# Fitting a nanobody to a bacterial PilZ domain

An exposed patch of beta strands poses a mixed chemical problem. On this bacterial PilZ domain-containing protein, nonpolar valines, prolines and a leucine lie beside acidic side chains, a glutamine and an arginine. A binder must cover the greasy surface while leaving the polar groups either water or a partner. All structures and outcomes here come from a structure prediction model, and real binding may differ.

Target sequence: MDRRRQPRVSALLPVRIWGIDANGLPFIQLATAMNISENGALLEGVRCPLRPGEVVDVQYNRMKAEFVVVWAGRAGTHHEGEIGLQSLPAQPCIWDAYLNRAYEFVGEG

Starting nanobody: QVQLQESGGGLVQAGGSLRLSCAASGSISSIDVAGWYRQAPGKQREFVAISVGDTEYYAGSVKGRFTISRDNAKNTVYLQMNSLEPEDTAVYYCNVKIQKQHYWGQGTQVTVSA

Structure prediction before any mutation:
Amino acid sequence: MDRRRQPRVSALLPVRIWGIDANGLPFIQLATAMNISENGALLEGVRCPLRPGEVVDVQYNRMKAEFVVVWAGRAGTHHEGEIGLQSLPAQPCIWDAYLNRAYEFVGEG
Amino acid sequence: QVQLQESGGGLVQAGGSLRLSCAASGSISSIDVAGWYRQAPGKQREFVAISVGDTEYYAGSVKGRFTISRDNAKNTVYLQMNSLEPEDTAVYYCNVKIQKQHYWGQGTQVTVSA
Repeated sequence: MDRRRQPRVSALLPVRIWGIDANGLPFIQLATAMNISENGALLEGVRCPLRPGEVVDVQYNRMKAEFVVVWAGRAGTHHEGEIGLQSLPAQPCIWDAYLNRAYEFVGEG
Repeated sequence: QVQLQESGGGLVQAGGSLRLSCAASGSISSIDVAGWYRQAPGKQREFVAISVGDTEYYAGSVKGRFTISRDNAKNTVYLQMNSLEPEDTAVYYCNVKIQKQHYWGQGTQVTVSA
């Protein structure tokens, strides 16, 4: 009954991501965070193969944190290049300033 | 530095249940991500389930039938597999991320007969 989920906020934030992809190859690229929360993000524009369980470093401005992929859009669909991310335990929220402004604008609604 | 040992696999009839265990030993601080993957003959290794923080995620083909869990005091990760189908036949591997390192087990065979 108590489902305390962090609110999601629409965004278009440039991020840099890097790590080891599903094939064991290092990658680094720019992407866009489209939806964010304190613990998560939806990214688009991801061109390397990632699957759930892969760990990705994400940098927004001067801050970085580790995330795990929790889903990935299928190739050939309109979700191609999209990944869902959840922050690893004890990681900083790299979008705090953005979320704090968005919460003030959105309020309860 | 960390070693993983899967157990609990075996032969089971369709509709049956198995519980896989993955015990981590060595220099264990905390398990940040725990996961189960499987590989059937001639196929690529595929995602089954992951646990991060208090949240679990499952492949669509096992959702509702499989449950990942862990006992942090024992550094052990589990996969409860119910309503098994022949298509679940595979070698099952656990994977954990501790600090900045991924560790894989050697796998345990699960065979589901019709």

Residues are numbered sequentially along each chain, not by an antibody scheme. Each design is built from and compared with the working design, the best so far.

## CDR2 and its neighbours

What happens with V52H and Y57M in the binder's CDR2 loop, where Val52 rests on target Val68, and Tyr57 covers target Val70 and hydrogen-bonds to Gln86?

The design comes out far behind in the prediction, and the starting nanobody stays. No reliable binding arrangement emerges. Histidine puts a polar ring at a nonpolar contact, and methionine lacks tyrosine's hydroxyl, so either could be responsible.

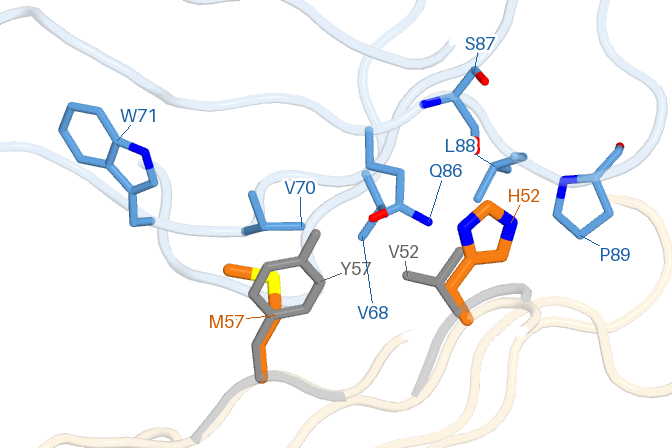
V52H and Y57M laid onto the earlier pose near target Val68, Val70 and Gln86, with old side chains gray, new ones orange and target residues blue. The close-ups each come from a single predicted structure, whose polar contacts are dashed; the description keeps to bonds found in a majority of the models.

How does the binder fare with D32G, at a CDR1 residue that grazes target Pro89, and Y57D, which replaces the tyrosine touching target Val70 and Gln86?

It falls far behind and is set aside. The model cannot place it with confidence. Aspartate probably makes a poor cover for a valine, and glycine may loosen CDR1.

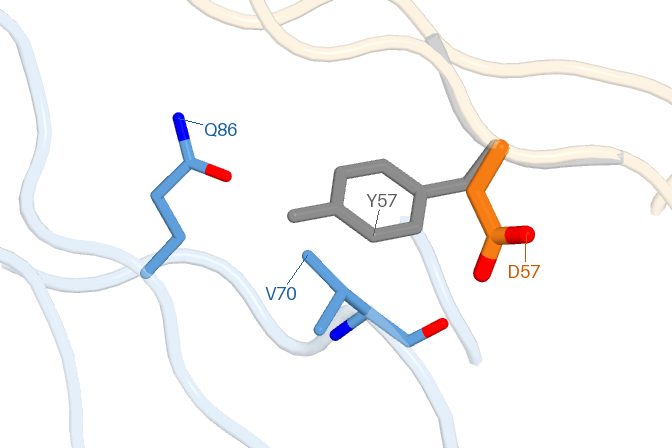
Y57D laid onto the earlier pose, beside target Val70 and Gln86.

What follows from V33L, at the CDR1 contact with target Val68, together with H102S, at a CDR3 residue that brushes target Gly53 and Val55?

This pair comes out ahead and becomes the working design. Leu33 keeps Val68 and reaches target Leu88, as binder Val52 now does, while Ser102 has no lasting contact. Binder Tyr37 and Ile50 both lose touch with target Pro52. Added nonpolar contact could help, but so could removing the histidine.

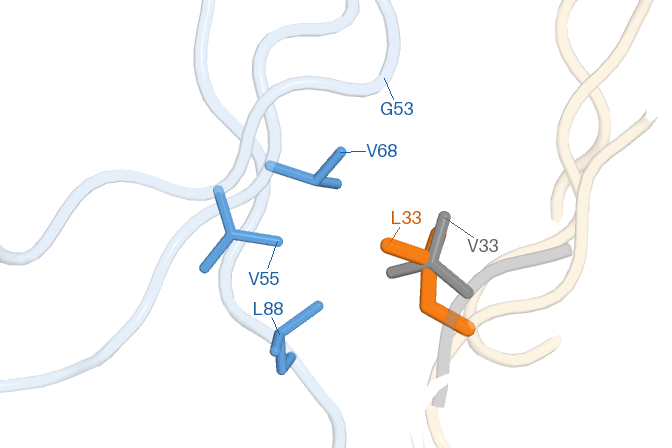
V33L among target Gly53, Val55, Val68 and Leu88.

How does CDR2 respond to V52I and G53M, when binder Val52 lies against target Val68, Gln86 and Leu88, and the binder's own Gly53 skims target Pro89?

The prediction puts this design far behind, so neither substitution is kept. It has no dependable pose. Both changes add bulk, which may crowd the loop, and losing glycine may also restrict its backbone.

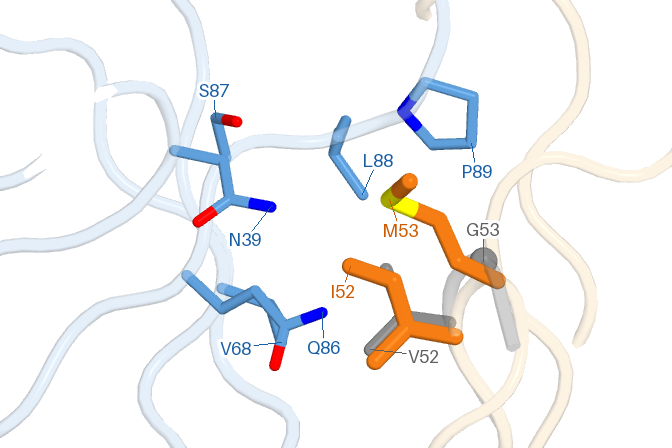
V52I and G53M near target Val68, Gln86, Leu88 and Pro89.

What about V52K at that same valine, with K97H in CDR3, where Lys97 touches target Val55 and Leu88 and forms a salt bridge with Glu66?

This design lands far behind and is dropped. The model finds no convincing complex. Lysine at 52 would bring charge onto a largely nonpolar patch, while the shorter, mostly neutral histidine would probably give up the salt bridge.

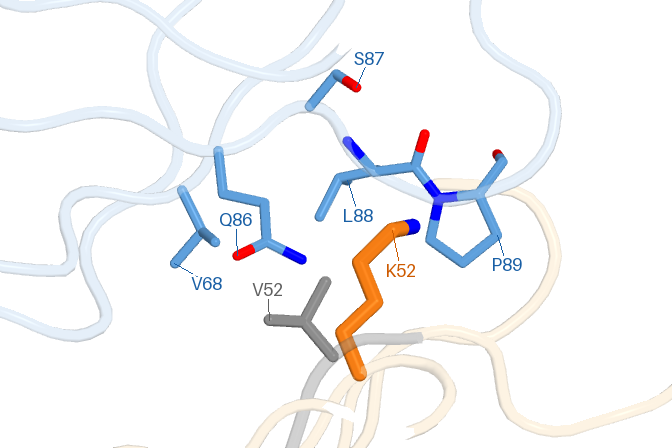
V52K laid onto the earlier pose, near target Val68, Gln86 and Leu88.

## The valine patch and its rim

Where do L33D and Y57R leave the binder, given that Leu33 covers target Val68 and Leu88, and Tyr57 meets target Val70 and Gln86?

They leave it far behind in the prediction, and the working design stands. No trustworthy pose is found. Both substitutions place charges against valines, where the cost of shedding water would likely go unrepaid.

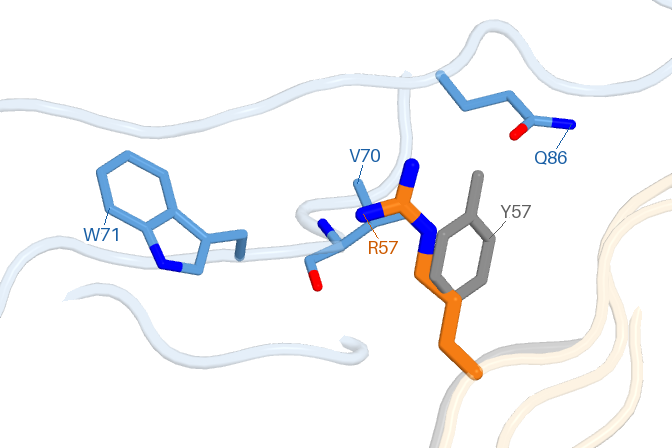
Y57R laid onto the earlier pose, beside target Val70, Trp71 and Gln86.

What if those same binder residues, over target Val68 and Val70, undergo L33I and Y57F instead?

The result is about level, and the working design is retained. Ile33 still touches Val68 and Leu88, and Phe57 lies on Val70 and Gln86 without the hydrogen bond. Binder Tyr37 and Ile50 regain target Pro52, while Lys97 loses its salt bridge. Gains and losses may cancel, and the ring at 57 seems to matter more than its hydroxyl.

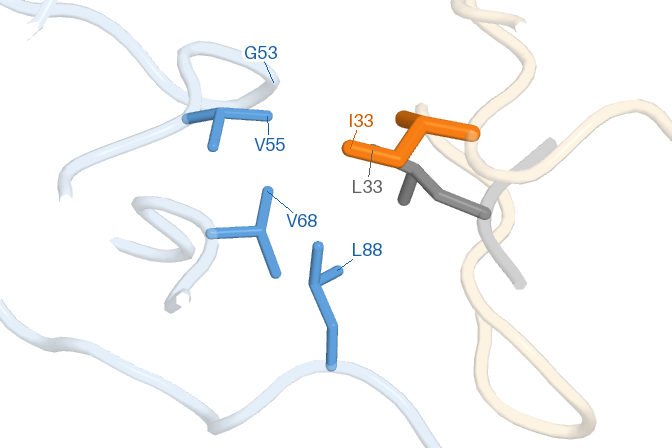
L33I among target Gly53, Val55, Val68 and Leu88.

What does S102H do alone, restoring histidine where the binder's serine makes no consistent target contact?

The design comes out far behind, so serine stays. The nanobody can no longer be placed reliably, which the contacts do not explain. This suggests that the earlier gain depended on H102S.

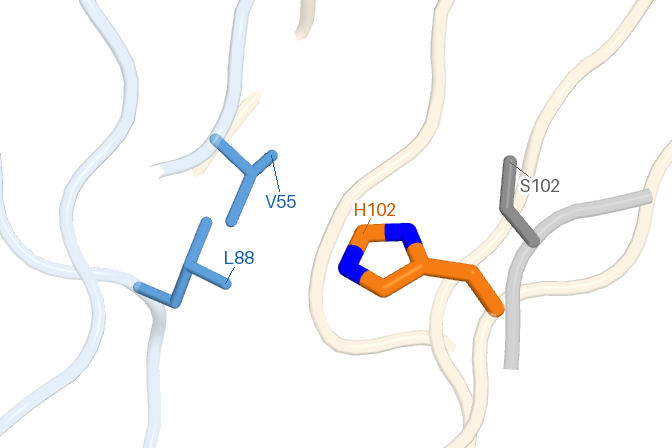
S102H near target Val55 and Leu88.

How do T55S in CDR2 and K100R in CDR3 fare, when Thr55 only just reaches target Gln86 and Lys100 only just reaches target Glu66?

Together they come out ahead, and both are carried forward. Ser55 hydrogen-bonds to Gln86, and Arg100 lies against Glu66 in a salt bridge, although binder Leu33 loses target Leu88. Turning marginal contacts into defined polar ones probably helps, with arginine's broad charged group well suited to a carboxylate. Neither substitution can be credited alone.

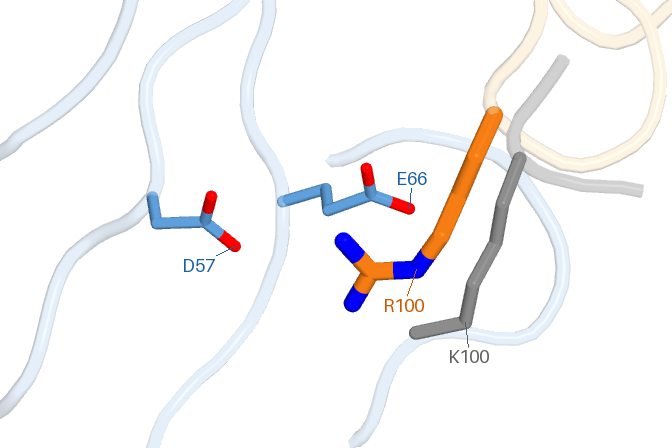
K100R beside target Asp57 and Glu66.

What is the effect of L33V, which restores the original valine where the binder's leucine now rests only on target Val68?

The prediction puts it ahead, making it the working design. Val33 keeps Val68. Framework Tyr37 now touches target Arg51 and hydrogen-bonds to the Pro52 backbone, and Ile50 returns to Pro52. Binder Arg45 loses a backbone hydrogen bond to Arg51, and Val52 leaves target Leu88. The smaller side chain may let the nanobody settle against the Pro52 loop.

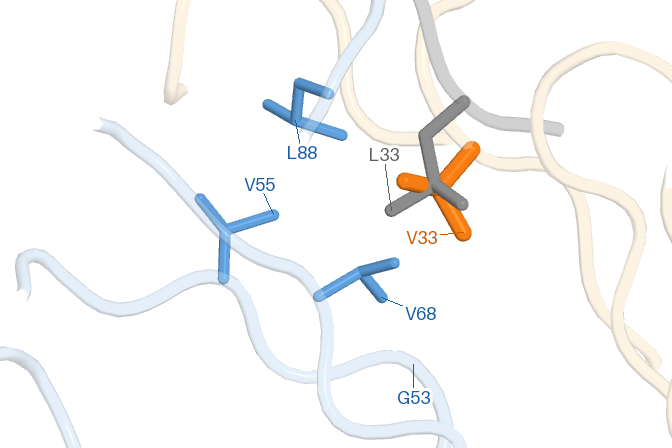
L33V among target Gly53, Val55, Val68 and Leu88.

## CDR3 and the base of CDR2

What comes of S55T and K97Y, when binder Ser55 hydrogen-bonds to target Gln86, and Lys97 now touches target Val55 and bonds to the backbone of target Gly53?

This design comes out behind and is not kept. Thr55 scarcely reaches Gln86. Tyr97 gives up the backbone bond but spreads over target Val55, Glu66 and Leu88, hydrogen-bonding to Glu66. Either lost bond might account for the setback.

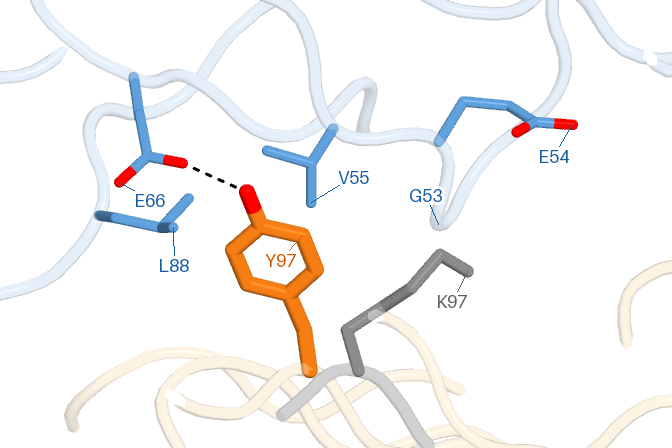
K97Y near target Gly53, Val55, Glu66 and Leu88.

And K97Y alone, replacing the lysine at target Gly53 and Val55 while binder Ser55 remains?

It also finishes behind, leaving the working design unchanged. Tyr97 makes the same contacts and binder Val33 gains target Leu88, but Tyr37 loses target Arg51 and Ile50 loses Pro52. Tyrosine is therefore a cost in this setting, perhaps because it shifts the binder away from that loop.

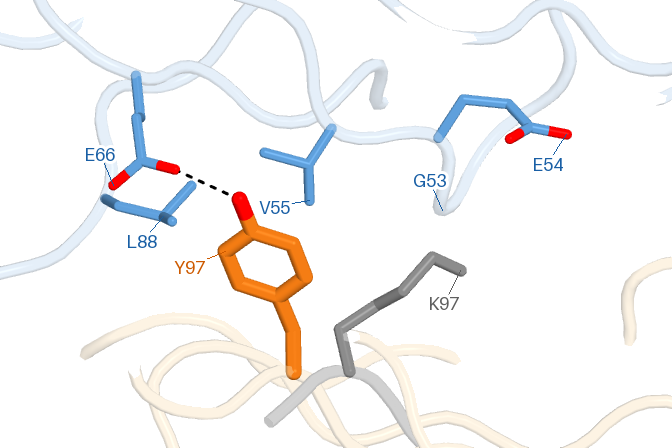
K97Y with target Gly53, Glu54, Val55, Glu66 and Leu88.

What do I50L and Y57L bring in CDR2, where Ile50 spans target Pro52, Gly53 and Val70, and Tyr57 covers Val70 and bonds to Gln86?

They put the design far behind, and both are discarded. Leu50 retains only target Gly53, and Leu57 only Val70. Nonpolar character alone seems insufficient: isoleucine's branching, tyrosine's flat ring or both may be needed for the fit.

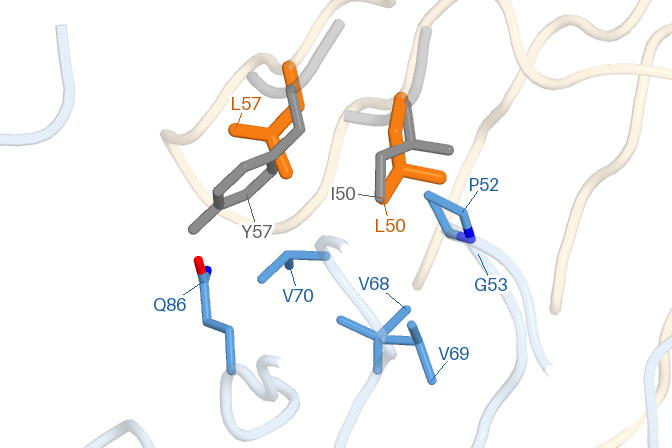
I50L and Y57L near target Pro52, Gly53, Val70 and Gln86.

How does S102H fare now that the binder carries Val33, Ser55 and Arg100, with Ser102 still lacking a steady partner?

Again it comes out far behind and is not adopted. This time a pose is modelled, with His102 just brushing target Gly53 and Val55. Such light contact does not explain so large a loss.

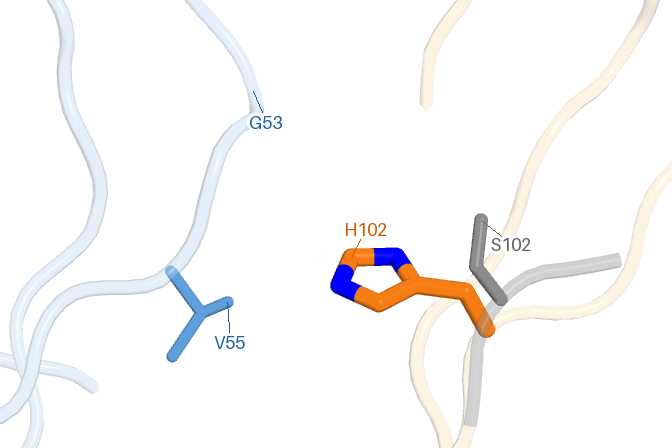
S102H beside target Gly53 and Val55.

What happens when K97Y and S102H are combined, replacing both the lysine at target Gly53 and Val55 and the unpartnered serine?

The combination comes out ahead in the prediction and becomes the working design, although each substitution fell behind alone. Tyr97 covers target Val55, Glu66 and Leu88 and hydrogen-bonds to Glu66, while His102 grazes Gly53 and Val55. These contacts match those of the single substitutions, but the losses at target Arg51 and Pro52 seen with K97Y alone do not appear. The two residues may jointly shape CDR3, though the contacts do not show how.

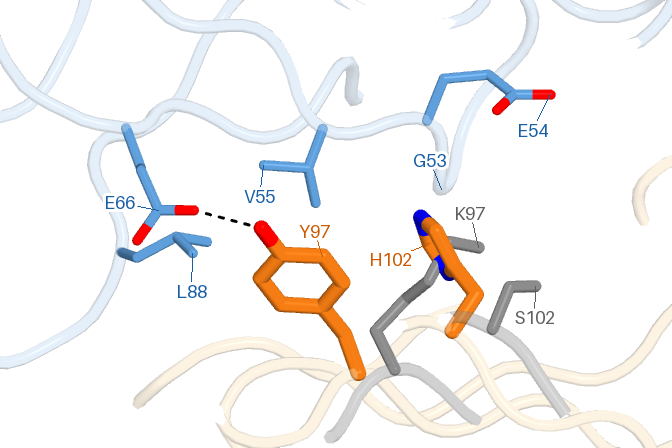
K97Y and S102H near target Gly53, Val55, Glu66 and Leu88.

Where do I50F and Y97K lead, with binder Ile50 on target Pro52, Gly53 and Val70, and Tyr97 on target Val55, Glu66 and Leu88?

The design falls far behind and is set aside. Phe50 keeps isoleucine's partners and adds target Val68, while Lys97 touches Val55 and Leu88 and forms a salt bridge with Glu66. Y97K recreates the Lys97 and His102 pairing that already fared badly, so phenylalanine cannot be singled out.

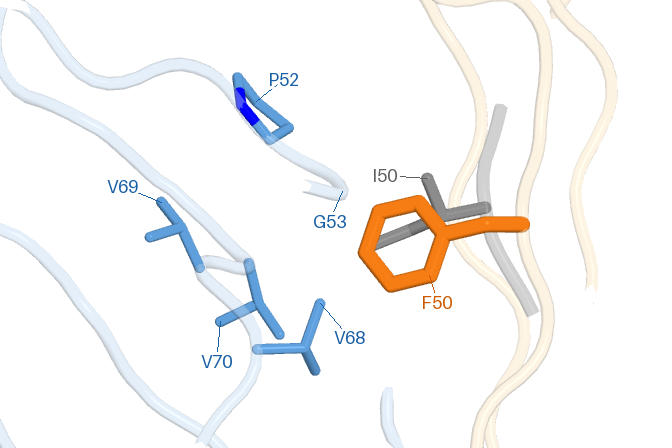
I50F among target Pro52, Gly53, Val68 and Val70.

## The whole interface

The best design overall is the one made by combining K97Y and S102H. It differs from the start by T55S, K97Y and K100R, comes out far ahead of it in the prediction, and has a confidently modelled interface.

Final sequence: QVQLQESGGGLVQAGGSLRLSCAASGSISSIDVAGWYRQAPGKQREFVAISVGDSEYYAGSVKGRFTISRDNAKNTVYLQMNSLEPEDTAVYYCNVYIQRQHYWGQGTQVTVSA

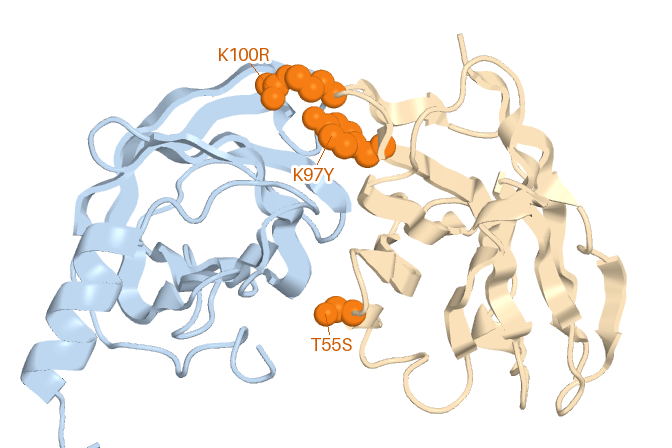
The final complex, with the target pale blue, the binder pale orange and the side chains changed by T55S, K97Y and K100R as orange spheres.

The predictions favor a core of compact, branched nonpolar side chains: binder Val33 and Val52 on target Val68, and Ile50 across target Pro52, Gly53 and Val70. Framework Tyr37 and Phe47 also hold Pro52. Binder position 57 appears to need an aromatic ring over target Val70.

Around this core, they favor polar partners: binder Ser55 and Tyr57 for target Gln86, and Arg100 for target Asp57 and Glu66. Binder positions 97 and 102 are best chosen together, with tyrosine and histidine preferred and lysine and serine next.

Designs that put charge at binder positions 33, 52 or 57, enlarged 52 and 53, or removed the ring at 57 all fared poorly, though each carried two substitutions. The predictions favor avoiding those changes, and judging any added contact by what it costs elsewhere in the interface.